# Nanobody variants at a HipA N-terminal domain interface

The starting design is a nanobody (VHH) modelled against a HipA N-terminal domain-containing protein from Bacteroides, where it lies across short helices and their neighbouring loops. All structures and binding effects here are computed, and none comes from an experiment.

Target sequence: MRELKIFCNHIYAGLLTEHSKQEYTFCYDDGYFINPSLPAISLTLSKSHQSYTSQYLFPFFTNLLPEGANKKIFCRLCKINEEDYFSILSALEIKDMLRS

Starting design: EVQLVESGGGLVQPGGSLTLSCAASGSTSEFNIMAWYRQAPGKKRELVAGIMYAGITNYMDSVKGRFTISRDNAKNSVYLQMNSLRAEDTAVYYCTALYYDFRSRKLYEYWGQGTLVTVSS

Predicted complex (target, then binder):
């Protein structure tokens, strides 16, 4: 089980969890969820629900990842399998990982 | 413009220790990954160790247990503590840093000038 904290505009938005290669959850932080002035991280991960589950890493996150030659460079440096999208996303983690 | 400046190389006896340092200047961005590569004469450049922003590390097999990579995110700096040095560790060591911009989906890769480490009696 692996976890990744998700920030939106430098504010902690929620927790992305890989329970297995075929089970992912995203759960909004309680404070972020109830605050109507804070935006959803994506249209498909709206604040109509606090928690989401998927067999695959949510498309919103996979769409952030490097592609092509940039993916190869990044994965070689991190010693990450290019098909391990959660690991690639984790290697991108910094305090301002998501921005509006 | 980002510049990586390495220091700490030198001549050392087998079994000795050195600490390499690398500081980034000219950047307001924090790097996703910082790493050390090395290249011995006539050999291919090889990744020695890498460290992610969150502190997760990786090492090539031959240096595990002897080398320790660390970083100071506030200073945009990376360090390589090299212990139990061997003749085969003789190489030019290069600092690298990677920054990925999600908006442009562009990867920026920066390299230092290299610092020579010589391990010999």
């Amino acid at each position: 089980m692996r976890e990744l904290k998700i920030f939106c505009n430098h504010i902690y938005a929620g927790l992305l969890t890989e329970h297995s290669k075929q089970e992912y959850t995203f759960c909004y932080d309680d404070g972020y969820f109830i605050n109507p002035s804070l935006p959803a991280i994506s249209l498909t991960l709206s604040k109509s629900h606090q928690s989401y589950t998927s067999q695959y890493l949510f498309p919103f996150f996979t769409n952030l990842l490097p592609e092509g030659a940039n993916k190869k460079i990044f994965c070689r440096l991190c010693k990450i399998n290019e098909e391990d999208y959660f690991s690639i996303l984790s290697a991108l983690e910094i305090k301002d990982m998501l921005r509006s | 413009e980002v510049q990586l400046v390495e220091s700490g190389g030198g001549l050392v006896q087998p079994g000795g220790s050195l600490t390499l340092s690398c500081a980034a200047s000219g950047s307001t961005s924090e790097f996703n990954i910082m790493a050390w590569y090395r290249q011995a004469p006539g050999k291919k450049r090889e990744l020695v160790a890498g460290i992610m922003y969150a502190g997760i590390t990786n090492y090539m097999d031959s240096v595990k247990g002897r080398f320790t990579i660390s970083r100071d995110n506030a200073k945009n700096s990376v360090y390589l503590q090299m212990n139990s040095l061997r003749a085969e560790d003789t190489a030019v060591y290069y600092c690298t840093a990677l920054y990925y911009d999600f908006r442009s989906r562009k990867l920026y890769e920066y390299w230092g000038q290299g610092t020579l480490v010589t391990v010999s009696s």

Residues are numbered sequentially along each chain, without an antibody numbering scheme.

The binder's Ile33 and Leu98 cover a hydrophobic patch around target Phe74 and Leu77, with framework residues Tyr37 and Leu47 also touching Leu77. CDR2 meets target Cys78, Lys79, Ala91 and Glu93. From CDR3, Tyr100 and Phe102 settle around target Leu64, while Arg105 forms a salt bridge with target Glu67.

## CDR3 and the target's Leu65 loop

The first step, Y100L in CDR3, is predicted to weaken binding greatly. Tyr100 hydrogen-bonds to the backbone of target Leu64 and Leu65 and rests against Leu65, Pro66 and Leu92. Leucine has neither the ring nor the hydroxyl, and the variant cannot be placed reliably on the target. The start remains the working design.

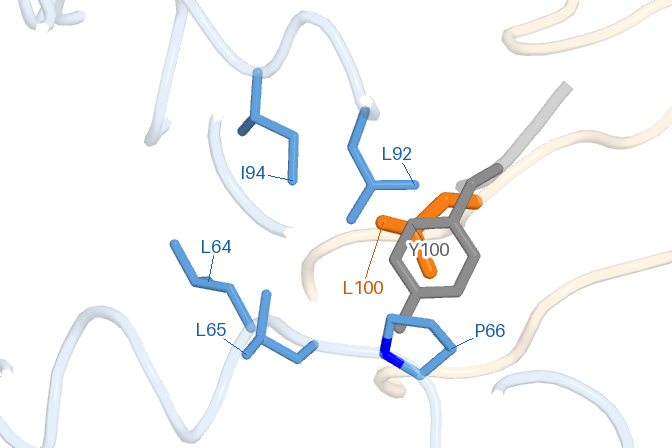
Y100L beside target Leu64, Leu65, Pro66 and Leu92, with the old side chain in gray, the new in orange and the target in blue. The close-ups each come from a single predicted structure, whose polar contacts are dashed; the discussion ignores those that don't recur across predictions.

K106Q, also in CDR3, leaves predicted affinity about the same. Neither lysine nor glutamine keeps a steady contact with the target, so this charge appears dispensable. Binder Tyr53 loses touch with target Glu93 at no evident cost. The change is not kept.

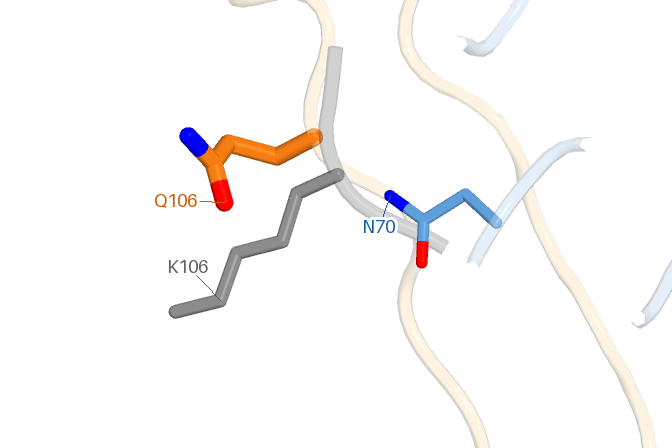
K106Q shown with target Asn70.

The CDR3 pair R103Y/E109K is predicted to be tolerated, without a gain. Tyr103 leans on target Ser100, which arginine only brushed, and position 109 grazes target Ile73 with either charge. Both positions seem peripheral, and neither change carries forward.

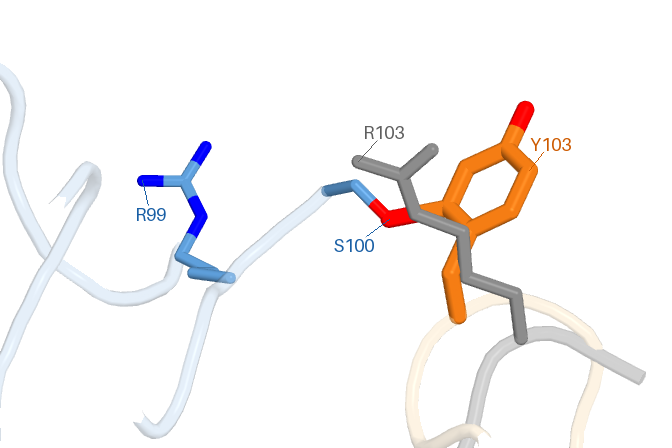
R103Y near target Arg99 and Ser100.

## CDR2 beside target Lys79

With N58Y in CDR2, the nanobody is predicted to bind about as well as before. Asn58 lies against target Lys79. Tyrosine preserves that contact, reaches Leu77 and Cys78, and hydrogen-bonds to the Leu77 backbone, while binder Tyr53 leaves target Glu93. A large ring apparently fits, but Asn58 stays.

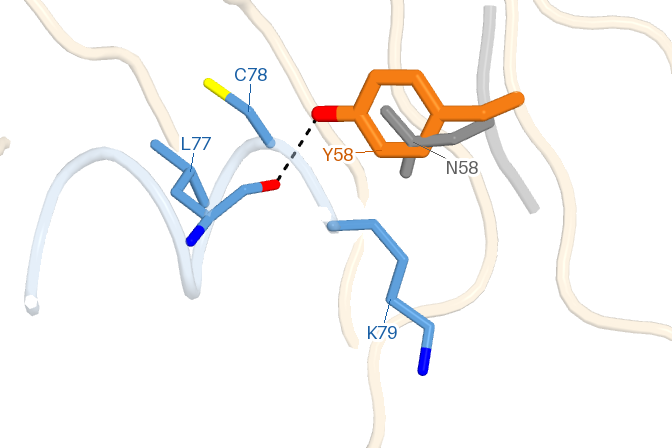
N58Y beside target Leu77, Cys78 and Lys79.

N58V sharply decreases predicted affinity. Where asparagine met target Lys79, valine offers a short, branched side chain with no polar group. That may suit a site with exposed backbone poorly, although there is no dependable bound arrangement to inspect.

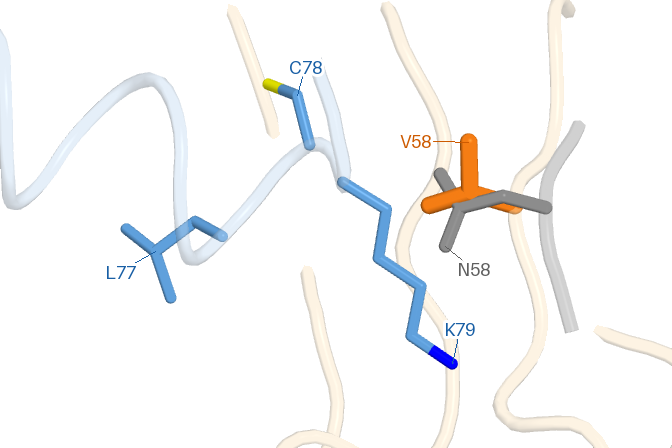
N58V with target Leu77, Cys78 and Lys79.

N58P is predicted to bind worse, and its position on the target is likewise uncertain. Proline removes the side-chain amide beside target Lys79 and constrains the binder's backbone, either of which could matter. The working design retains asparagine.

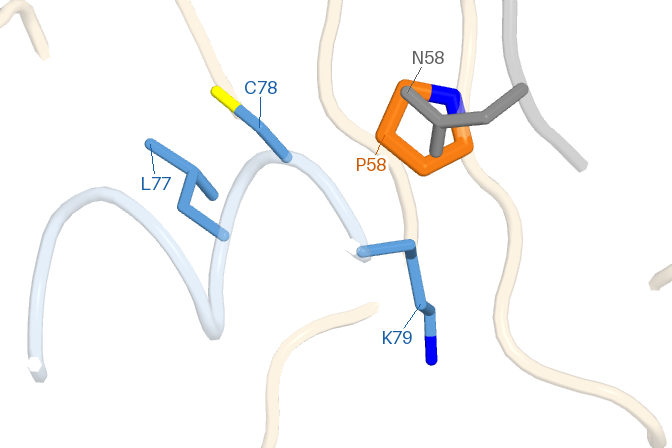
N58P next to target Leu77, Cys78 and Lys79.

## CDR1 and the CDR3 loop

F31L/Y100M, spanning CDR1 and CDR3, is predicted to be very damaging. Phe31 has no stable target contact, whereas Tyr100 makes backbone hydrogen bonds that methionine's side chain cannot reproduce. Position 100 is the likelier cause, but the changes are not separated and no convincing complex emerges.

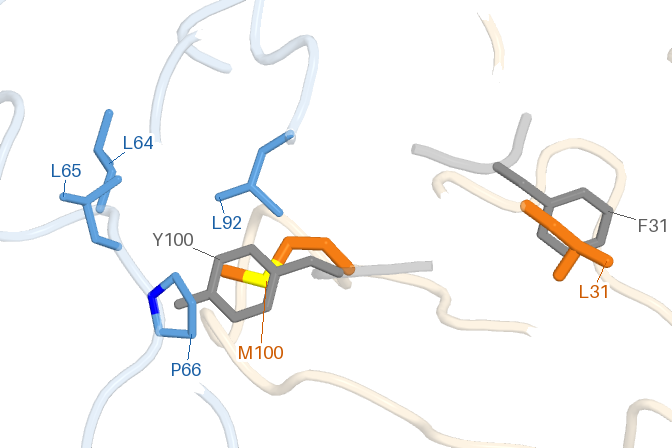
F31L/Y100M shown with target Leu64, Leu65, Pro66 and Leu92.

For R103F in CDR3, predicted affinity is essentially unchanged. Arginine's glancing contact with target Ser100 gives way to a ring with no consistent partner. Binder Glu30 and Asn32 pick up target Ile94 without evident benefit, and the change is set aside.

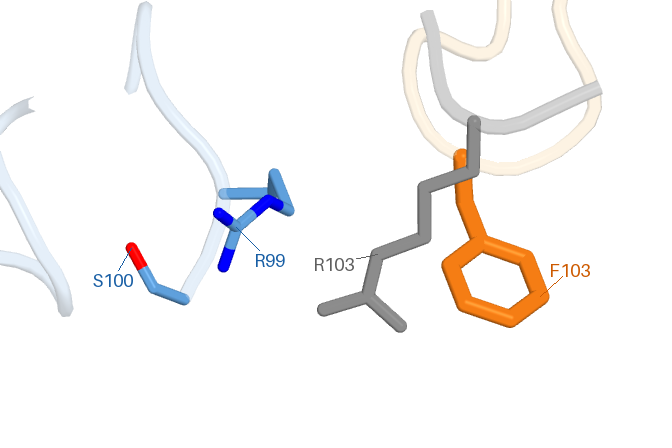
R103F near target Arg99 and Ser100.

Y100K is predicted to bind far worse. Lysine puts a flexible, charged chain where the tyrosine ring lay among target Leu65, Pro66 and Leu92, and no reliable placement results. Since uncharged leucine also fares badly, the loss of tyrosine probably matters beyond any cost of the charge.

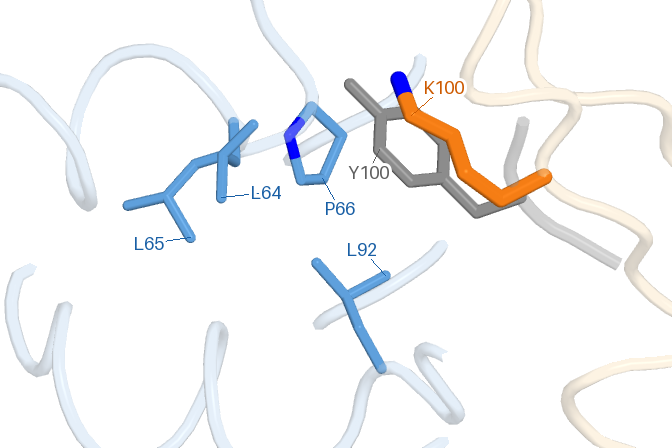
Y100K beside target Leu64, Leu65, Pro66 and Leu92.

## Around target Leu77

The CDR3 pair L98V/K106R is predicted to strengthen binding and enters the working design. Val98 touches target Phe74 and Leu77 just as leucine did, and Arg106, like lysine, has no lasting contact. The smaller valine may sit more comfortably against the helix, but the contacts do not explain the gain or assign it to either change.

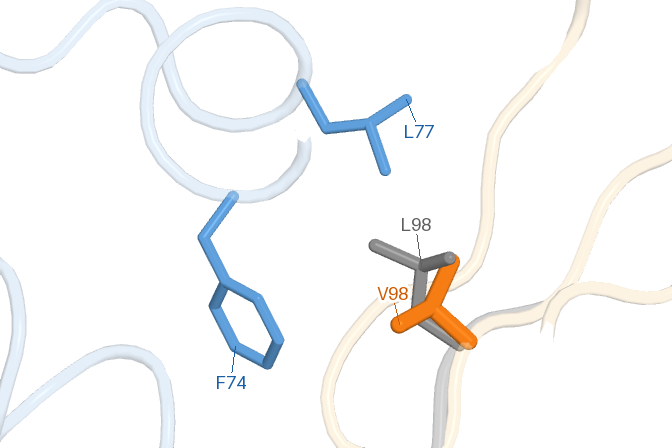
L98V against target Phe74 and Leu77.

Y53W/N58S, both in CDR2, decreases predicted affinity. In the working design, Tyr53 rests on target Glu93 and Lys95, whereas tryptophan only skims Glu93. Asn58 now hydrogen-bonds to the backbone of target Leu77, and serine preserves both that bond and the Lys79 contact. CDR3 contacts also shift, with binder Leu107 leaving target Ile73 and Phe74. The lost packing may be responsible, though neither change is tested alone, and both are dropped.

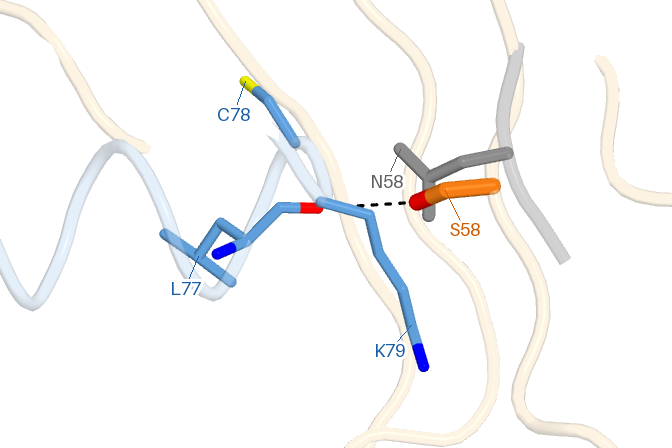
N58S beside target Leu77, Cys78 and Lys79.

## CDR3 at the target's Asp96 loop

F102Y is predicted to be advantageous and is carried forward. The ring still lies against target Leu64 and Ile94, giving up Met97 while gaining a hydrogen bond to the Asp96 backbone. The added hydroxyl plausibly secures the edge of an otherwise hydrophobic contact. Elsewhere, binder Arg103 gains target Leu98, and binder Leu107 loses target Phe74.

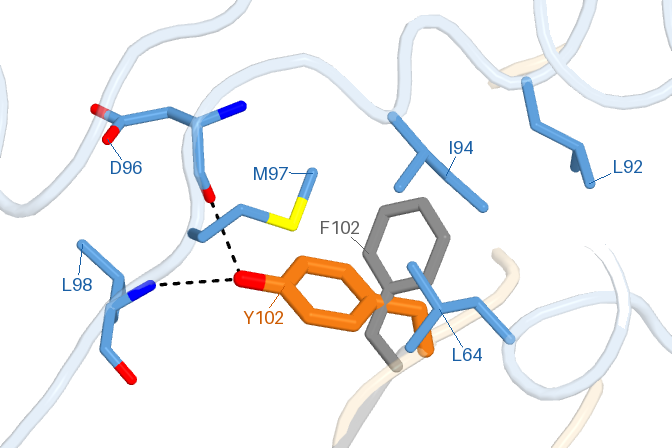
F102Y among target Leu64, Ile94, Asp96 and Met97.

Y102R is predicted to weaken binding severely. Arginine still bonds to the backbone of target Asp96 but loses the packing against Leu64 and Ile94. Other contacts rearrange, including the loss of binder Tyr100's packing against target Leu65. The hydrogen bond seems insufficient without the ring, so Tyr102 stays.

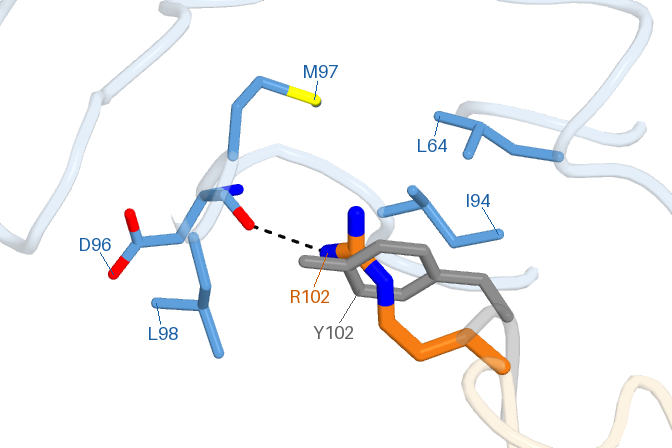
Y102R with target Leu64, Ile94, Asp96 and Met97.

## The Phe74 helix and its neighbouring loops

With I33V in CDR1, predicted affinity increases, and valine joins the working design. Although a methyl group shorter, it reaches the same target residues: Phe74, Leu77 and Cys78. The only contact difference is that binder Asn32 leaves Phe74. Relief of crowding is possible, but the contacts alone do not account for the result.

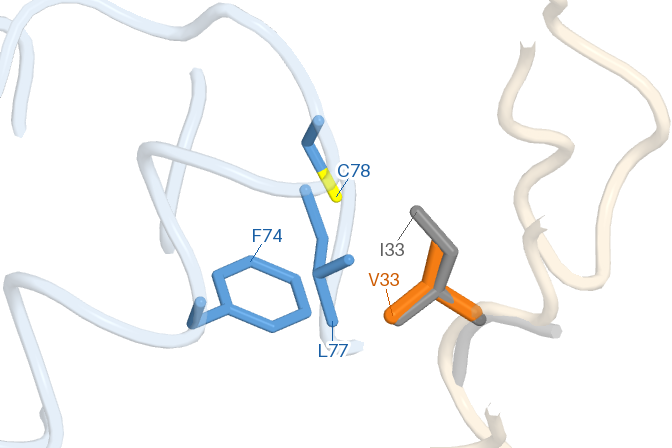
I33V against target Phe74, Leu77 and Cys78.

V33I/Y100F is predicted to bind much worse. The restored Ile33 touches target Leu77 and Cys78 but misses Phe74. Phe100 keeps tyrosine's packing against target Leu65, Pro66, Leu92 and Ile94, yet loses the backbone hydrogen bonds to Leu64 and Leu65. This suggests that the hydroxyl matters, although undoing I33V probably contributes too.

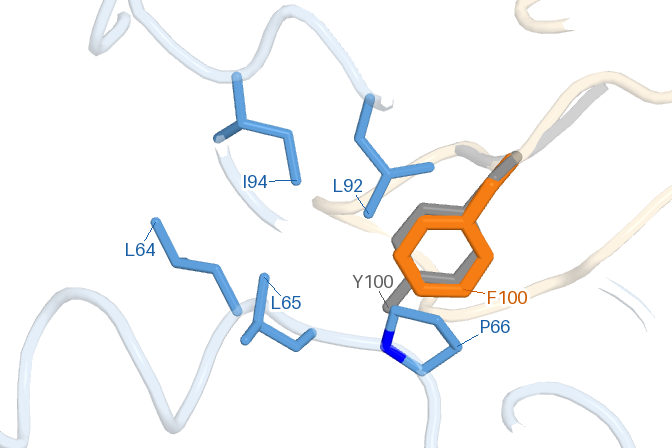
Y100F among target Leu64, Leu65, Pro66, Leu92 and Ile94.

G50W/Y102F causes a steep drop in predicted affinity and yields no trustworthy bound model. Gly50 in CDR2 only just reaches target Leu77, and there may be no room there for tryptophan. Phe102 also lacks the hydroxyl for bonding to target Asp96. The two effects cannot be separated, and neither change is kept.

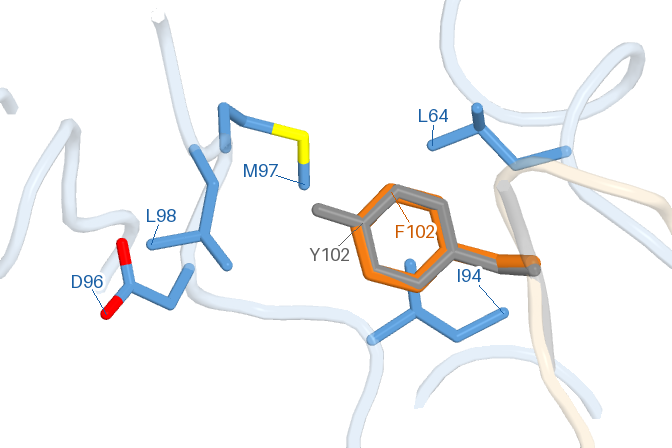
Y102F shown with target Leu64, Ile94, Asp96 and Met97.

V98L/Y102F, which restores two starting residues in CDR3, is predicted to be highly damaging. Val98 now touches only target Leu77, while leucine also reaches Ile73 and Phe74. Phe102 keeps target Leu64 but trades Ile94 and the Asp96 hydrogen bond for Leu92 and Met97. Broader packing evidently need not mean a better fit. The result agrees with the earlier gains, without showing each reversal's share.

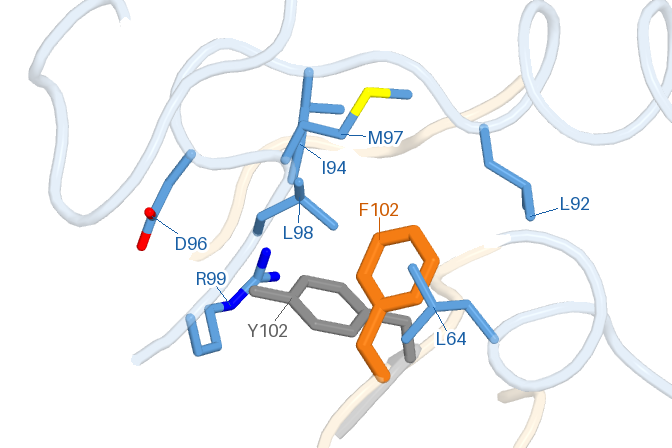
Y102F beside target Leu64, Leu92, Ile94, Asp96 and Met97.

N58L in CDR2 is predicted to weaken binding greatly. Leucine still meets target Lys79 but loses asparagine's hydrogen bond to the Leu77 backbone. The backbone of binder Tyr59 also loses its bond to Lys79, and binder Met52 leaves target Ile80. As with valine and proline, the lack of a side-chain hydrogen-bond donor may be the problem. Asn58 stays.

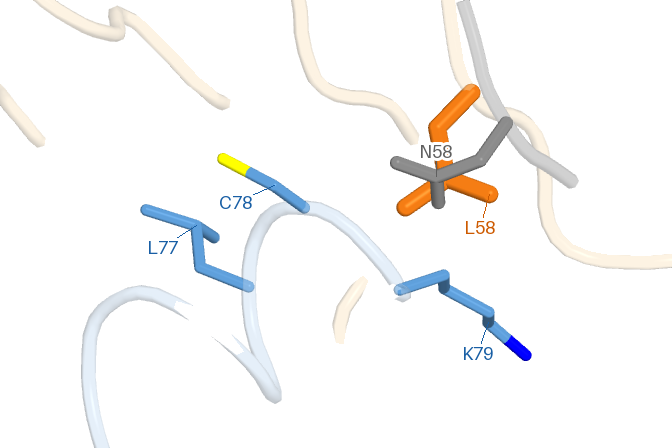
N58L beside target Leu77, Cys78 and Lys79.

## The whole interface

The best design in the series carries I33V/L98V/F102Y/K106R. It is predicted to bind far better than the start, and its interface is modelled with confidence.

Final design: EVQLVESGGGLVQPGGSLTLSCAASGSTSEFNVMAWYRQAPGKKRELVAGIMYAGITNYMDSVKGRFTISRDNAKNSVYLQMNSLRAEDTAVYYCTAVYYDYRSRRLYEYWGQGTLVTVSS

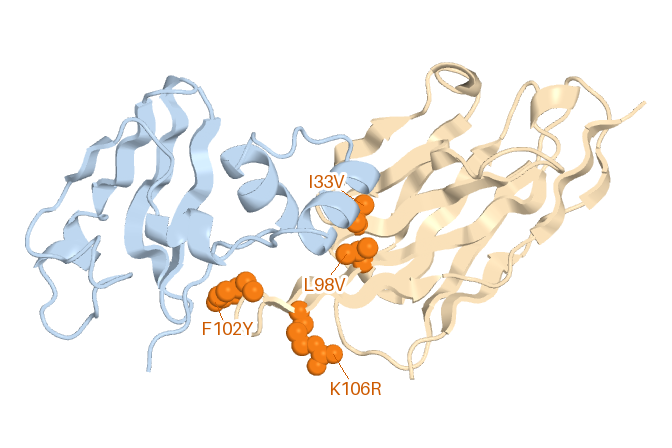
The final complex, with the target in pale blue, the binder in pale orange and the side chains that differ from the start as orange spheres.

Against this target, the predictions favor tyrosines at binder positions 100 and 102, each laying a ring on hydrophobic side chains while hydrogen-bonding to the target's backbone. Over target Phe74 and Leu77, they favor compact hydrophobic residues: valine at 33 and probably at 98, which is only changed in combination. Position 58 appears to need a donor for the backbone of target Leu77, with asparagine and tyrosine ranking alike and serine unresolved. Binder Tyr37, Leu47, Met52 and the Arg105 salt bridge support the modelled interface but are untested, while positions 103, 106 and 109 tolerate the changes tried.

The predictions argue against replacing Tyr100, removing the ring at 102, or putting a nonpolar residue at 58. Tryptophan at 50 or 53 is also suspect, though that evidence comes only from paired changes.